# Shaping a minibinder against a LytTR family domain

The target is a LytTR family DNA-binding domain-containing protein from Prevotellaceae.

Target sequence: MKQDELLDFGEDSRQSPYVARDGFFVKTDEKWEKVRYDEILWVRAFENGSVMFLTDERSLMVNHRLWRIEEMLQEHKNFVRINRSEIVNLDAVDGFEGNCYYIGKNPLYATGDYRQRMEGVFVKAKQQ

The starting design, a helical minibinder of 82 residues: SLSKKEKLKVVKALIKAAKKDKPDIKAIKKFIKMILEGDKNPKIIKIGKKILDSNDLPILLAQLQNLERIIERKSDDDDDAQ

In silico complex, binder last:
């Protein structure tokens, strides 16, 4: 009994990260900054990181590759990776035609193997 | 060489210009060259060179906004000296 109580307690159960309900932290060149899910419009891979395009024409250059950002967003079904370089917030899409989805003045193209993820994704008004 | 305040004024104007419907990219880059002239801050030099190489408007806007943040931080250091 007493000898077996000397088990390794290296894992600290009190250090489980708090997961905020409204966003997550991303690393910029200066610090960890919170981004809120409802302020993210779309994300683009850029160099060794990503650019997060936010509400109010803001943007944030972050030190995370796109696949890592996709991973952080996976529980939020409104975020869809539409090509090798871009994740879109479906709530931010203003219009679409074919494989082109518009967020403001930005045309974003669903391409390659990712295109099927966008098929039938939006409820559309019935046509005659 | 431009002062910190002058550089911030120019960068803010460039951000506004980059948001226009038909931004004049060549003019924006010309003013970036003016900001870089004589500046020895390695972070400013690095982002400035990236802006000069940019061919993608959303990326260019993001880079301008990042340059603004870098210049503003230099002011915080100066404020601590007073």

The site lies mostly on the target's strands, where Trp42, Phe46, Val51, Phe53 and Met61 form a hydrophobic patch. Charged target residues border it, including Glu33, Arg44, Glu47 and Glu57. The binder lays helix 4 across this surface, with further contacts from helices 1 and 3 and its loops.

Every structure and change in binding described here is computed, with nothing measured in the lab.

## Along helix 4

The first candidate is R69T, which replaces a helix 4 arginine that forms a salt bridge with the target's Glu33. What it produces is weaker predicted binding. Thr69 makes no lasting contact, probably because a short, neutral side chain can neither reach the glutamate nor complement its charge.

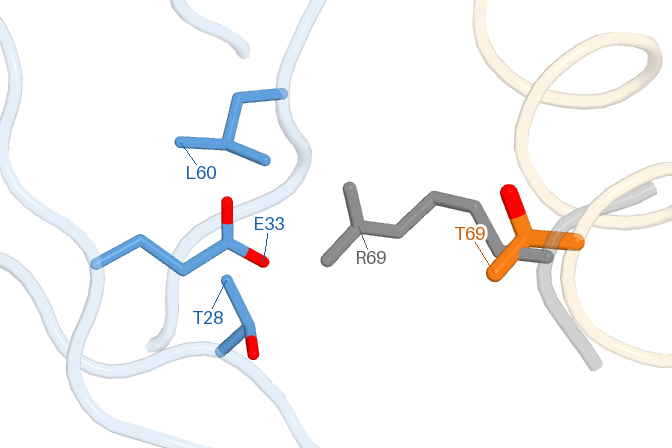
R69T near the target's Thr28, Glu33 and Leu60, with the old side chain in gray, the new one in orange and target residues in blue. In every panel, a dashed line is a polar contact in that particular model; the text counts only contacts that most of the models share.

I59W changes an isoleucine that rests against the target's Arg44, Phe46 and Val51. For this variant, we'd expect binding to be far weaker than the starting design's. The binder can no longer be placed reliably, so there are no new contacts to read. Tryptophan may simply be too bulky here.

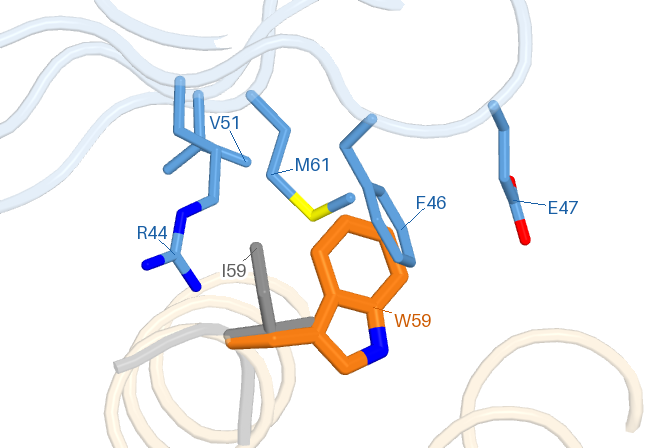
I59W laid onto the earlier pose, among the target's Arg44, Phe46 and Val51.

The next candidate combines D21Q, P58L and I59L. The binder's Asp21, in a loop, pairs with the target's Lys105, while Pro58, next to Ile59, sits against the target's Trp42 and Phe53. Given these substitutions, the expected binding is greatly diminished, and the pose is again uncertain. The leucines may fit the patch poorly, but no single change can be blamed.

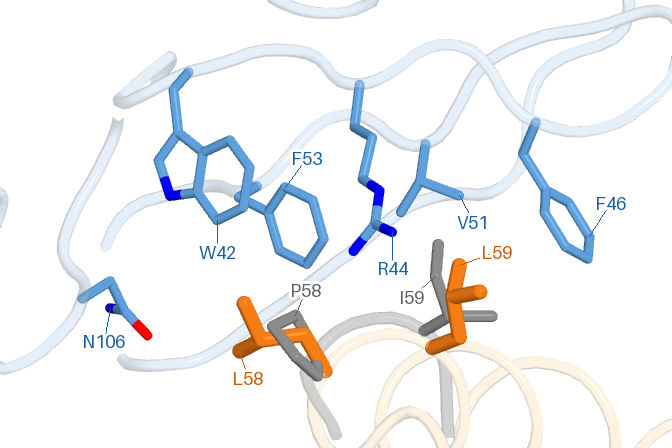
P58L and I59L with the target's Trp42, Arg44, Phe46, Val51 and Phe53.

N66L swaps an asparagine lying against the target's Met61. In the prediction, it renders the binder about as sticky as before. Leu66 only grazes the methionine, which may be why the added hydrophobicity brings no gain.

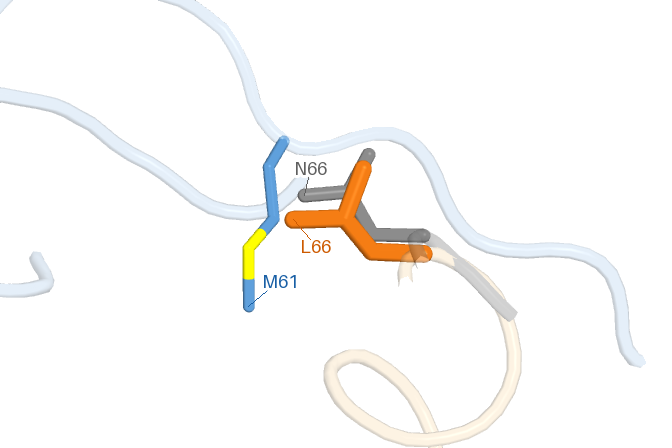
N66L beside the target's Met61.

A62M lengthens an alanine that lightly brushes the target's Val51, Ser59 and Met61. The predicted call: sharply reduced binding. Met62 presses against the target's Phe46, Val51 and Ser59, but other binder residues lose their hold: Gln65 on the backbone of Ser59, Asn66 on Met61, and Arg69 on Glu33. The extra bulk probably pushes the helix out of position.

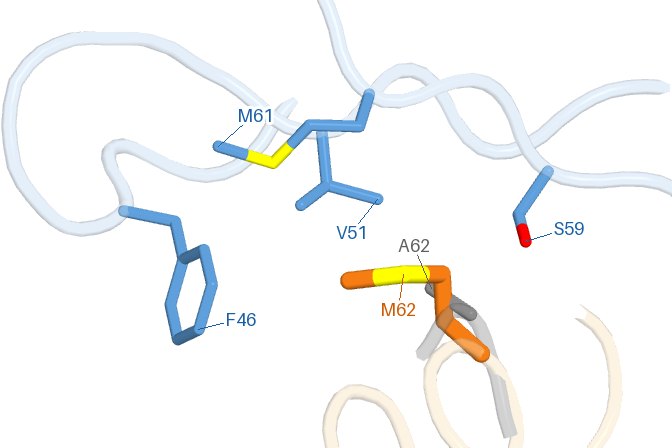
A62M among the target's Phe46, Val51, Ser59 and Met61.

## The loops and flanking helices

D56Q, still on the starting design, alters a loop aspartate that forms a salt bridge with the target's Arg44. What it produces is weaker modelled binding. Gln56 hydrogen-bonds to the arginine, and the binder's Ile59 loses its packing against the target's Val51. A neutral hydrogen bond seems an incomplete replacement for the charge pair.

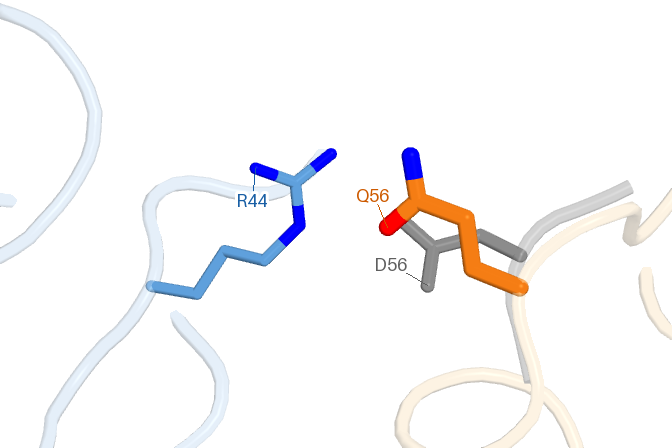
D56Q facing the target's Arg44.

D21S changes the loop aspartate paired with the target's Lys105. Here we'd expect binding on par with the starting design's. Ser21 scarcely reaches the lysine, suggesting that this salt bridge contributes little.

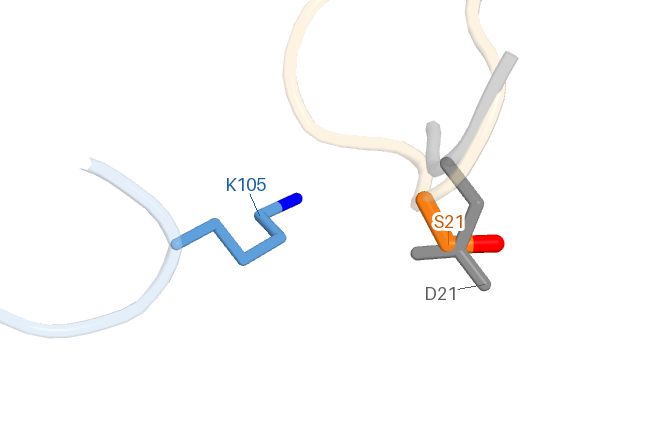
D21S near the target's Lys105.

K19L replaces a helix 1 lysine that both lies against the target's Glu57 and forms a salt bridge with it. Given this substitution, the expected binding is improved. Leu19 keeps the packing without the charge pair. The contacts don't explain the gain, though leucine may offer a similar surface with less flexibility to give up. This becomes the best design so far.

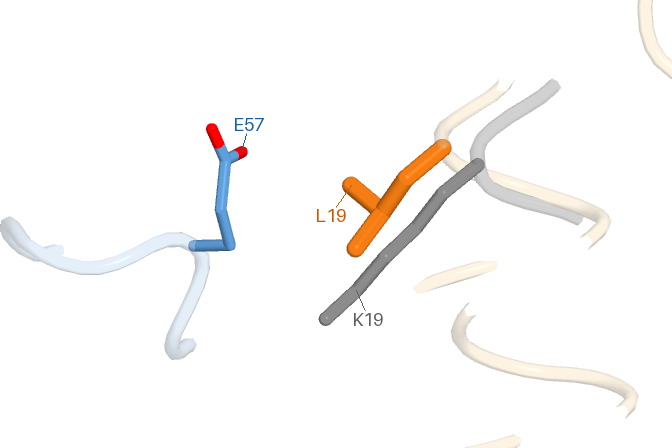
K19L beside the target's Glu57.

Built on it, the next candidate adds M34K in helix 2, D53K in helix 3 and L57V in helix 4, all at positions without a consistent target contact. Together they render the binder stickier in the prediction, and all three are carried forward. The new residues also stay clear of the target. Added positive charge or altered internal packing could be responsible, but their shares can't be separated.

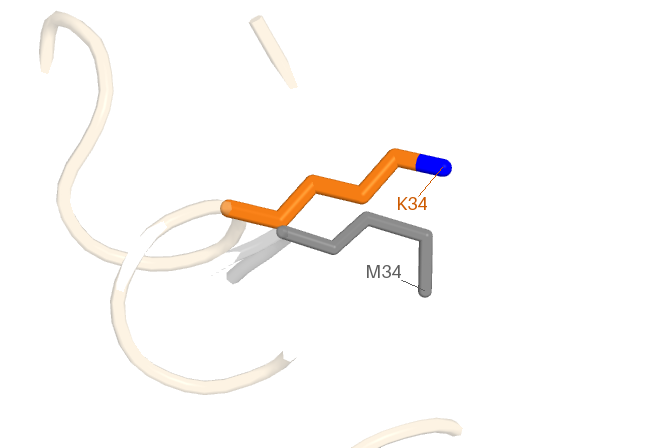
M34K, with no target residue close enough to show.

## The middle and far end of helix 4

Q65V, R69S and R73M come together. The binder's Gln65 hydrogen-bonds to the target's Ser59 and to the backbone of Glu57 and Ser59, and leans on Arg58 between them. Arg69 and Arg73 pair with the target's Glu33 and Glu30, respectively. The predicted call: little change in binding, so the set is not kept.

The binder, however, adopts a different pose. Val65 meets the target's Arg44 and Phe53, Ser69 hydrogen-bonds to that arginine, and Met73 finds the target's Tyr109. These contacts may compensate for those lost, so the tie doesn't show that the old residues are dispensable in the original pose.

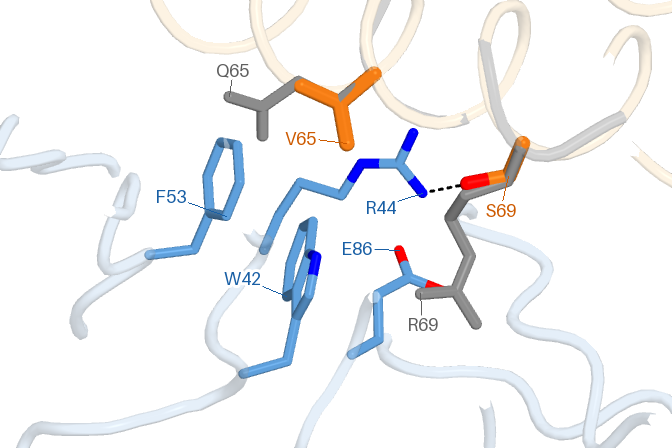
Q65V and R69S with the old binder laid onto the new pose, near the target's Trp42, Arg44, Phe53 and Glu86.

Q65N shortens that same hydrogen-bonding glutamine by one carbon. What it produces is far weaker predicted binding. Asn65 still bonds to the target's Ser59, but loses the backbone bonds and the contact with Arg58. Backbone groups have little freedom to move toward a partner, so this pose probably depends on glutamine's reach.

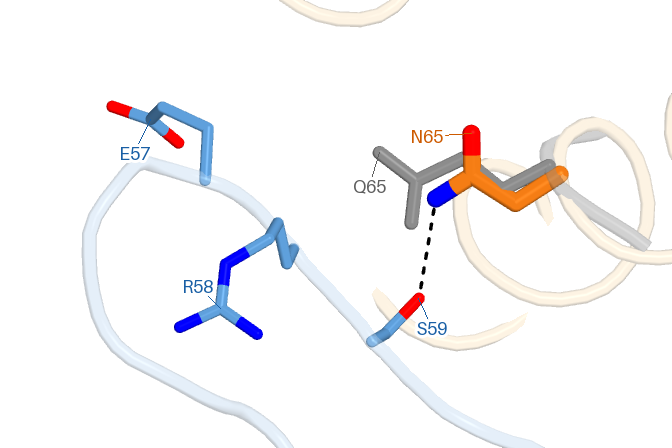
Q65N beside the target's Glu57, Arg58 and Ser59.

Q63L replaces a glutamine that, in the best design so far, only skims the target's Phe46 and Met61. For this variant, we'd expect stronger binding. Leu63 settles against both, and a nonpolar side chain likely suits the aromatic ring and methionine better than an amide does. The substitution is kept.

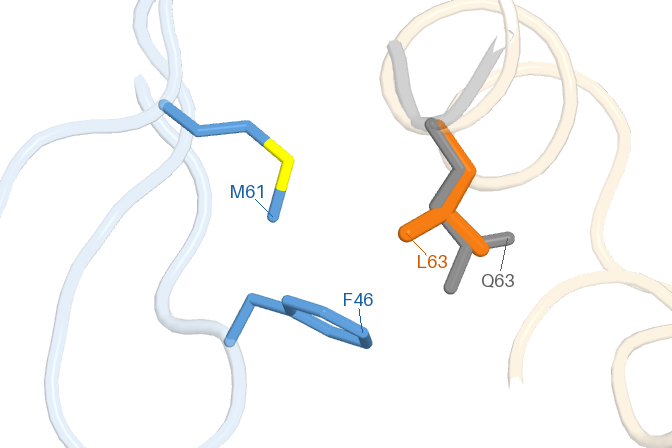
Q63L with the target's Phe46 and Met61.

## The rim and the scaffold behind it

K50R, D56A and R73S alter binder residues that form salt bridges with the target's Glu47, Arg44 and Glu30, respectively. Given all three, the expected binding is greatly diminished. Arg50 preserves its bridge from helix 3, but Ala56 hardly meets Arg44 and Ser73 loses contact. The binder's Arg69 picks up Glu30, evidently without making up the difference. Harm from losing the charge at position 56 would agree with D56Q, though this candidate doesn't isolate it.

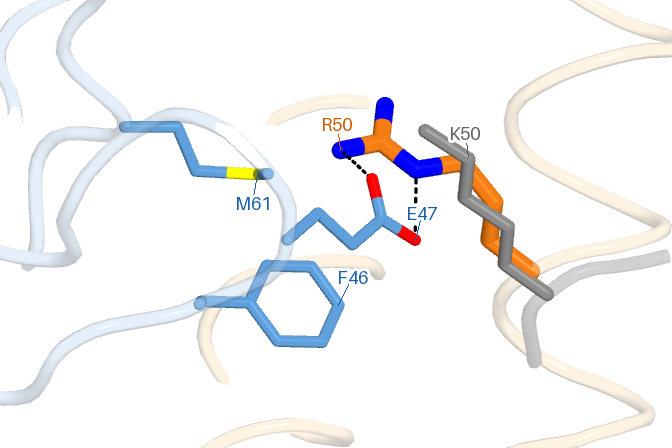
K50R near the target's Phe46, Glu47 and Met61.

D77A removes a charge from helix 5, at a position with no stable target contact. It leaves the binder's predicted stickiness about the same. Ala77 doesn't engage the target either, which probably explains the tie.

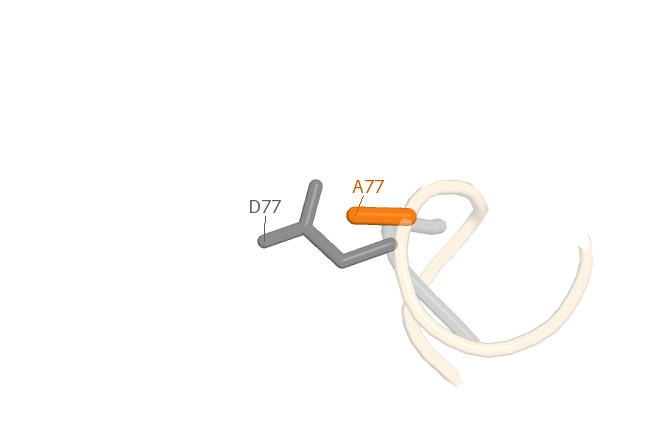
D77A, with no target residue within drawing range.

F31Y, L60I and D80A fall in helices 2, 4 and 5, where none of the old residues holds onto the target. The predicted call: essentially no effect on binding. The replacements likewise stay out of the interface.

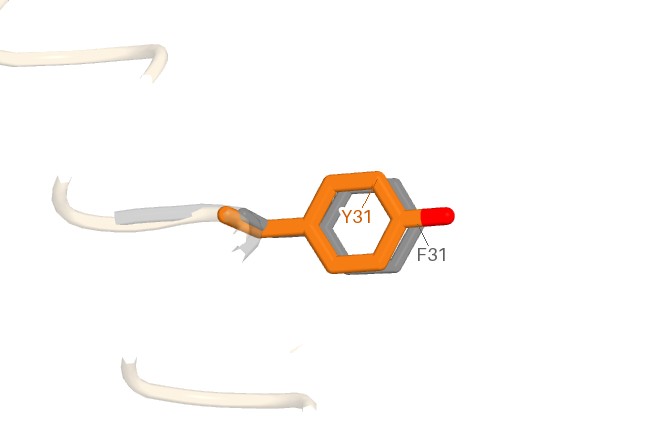
F31Y, with no target residue near enough to appear.

L60I is then tried alone, changing the branching of that noncontacting leucine. What it produces is practically unaltered modelled binding. Ile60 stays off the target, and although the binder's Arg69 gains a salt bridge with the target's Glu30, it appears to add little.

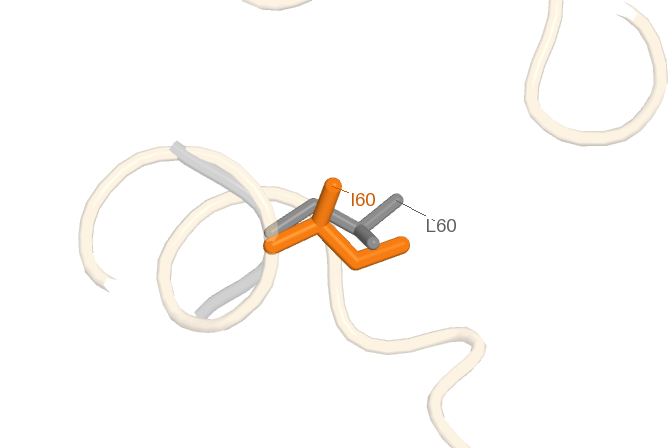
L60I, shown without any nearby target residue.

A27L in helix 2 is combined with D77A and D80A, again at positions lacking regular contact. For this variant, we'd expect binding on par with the best design so far. None of the new side chains engages the target, and, as with the other ties, nothing is carried forward.

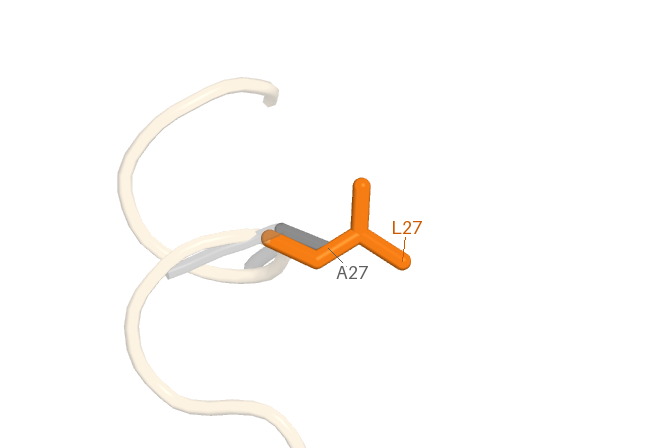
A27L, with no target residue close enough to draw.

## What the target wants

The best design overall carries K19L, M34K, D53K, L57V and Q63L. Its predicted binding is far better than the starting design's, and its interface is modelled with confidence.

Final sequence: SLSKKEKLKVVKALIKAALKDKPDIKAIKKFIKKILEGDKNPKIIKIGKKILKSNDVPILLALLQNLERIIERKSDDDDDAQ

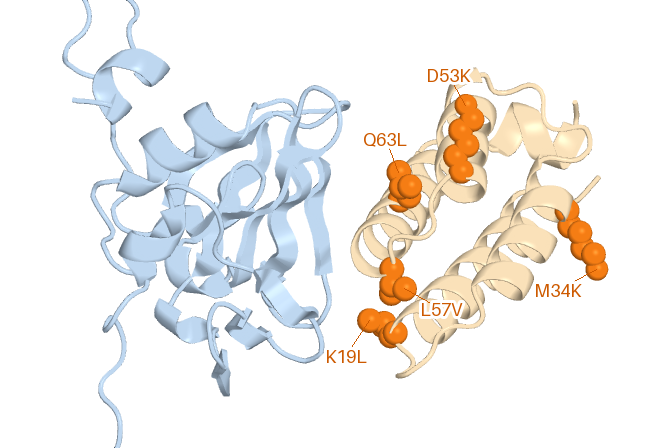
The final complex, with the target in pale blue, the binder in pale orange and side chains that differ from the start as orange spheres.

The predictions favor a helix whose nonpolar side chains are sized to the target's hydrophobic patch. The binder's Pro58 meets the target's Trp42 and Phe53, Ile59 meets Arg44 and Phe46, a small Ala62 sits over Val51, and Leu63 covers Phe46 and Met61. Off to the side, leucine is preferred to lysine at binder position 19.

Around the patch, they favor a glutamine at binder position 65 that reaches the target's backbone, an aspartate at 56 for the target's Arg44, and an arginine at 69 for its Glu33. The binder's Lys50 and Arg73 also pair with glutamates, though neither is tested alone. Positions 21 and 66 look more forgiving.

The predictions argue against bulk such as tryptophan at 59 or methionine at 62 and, in this pose, against shortening Gln65 or removing the charges at 56 and 69.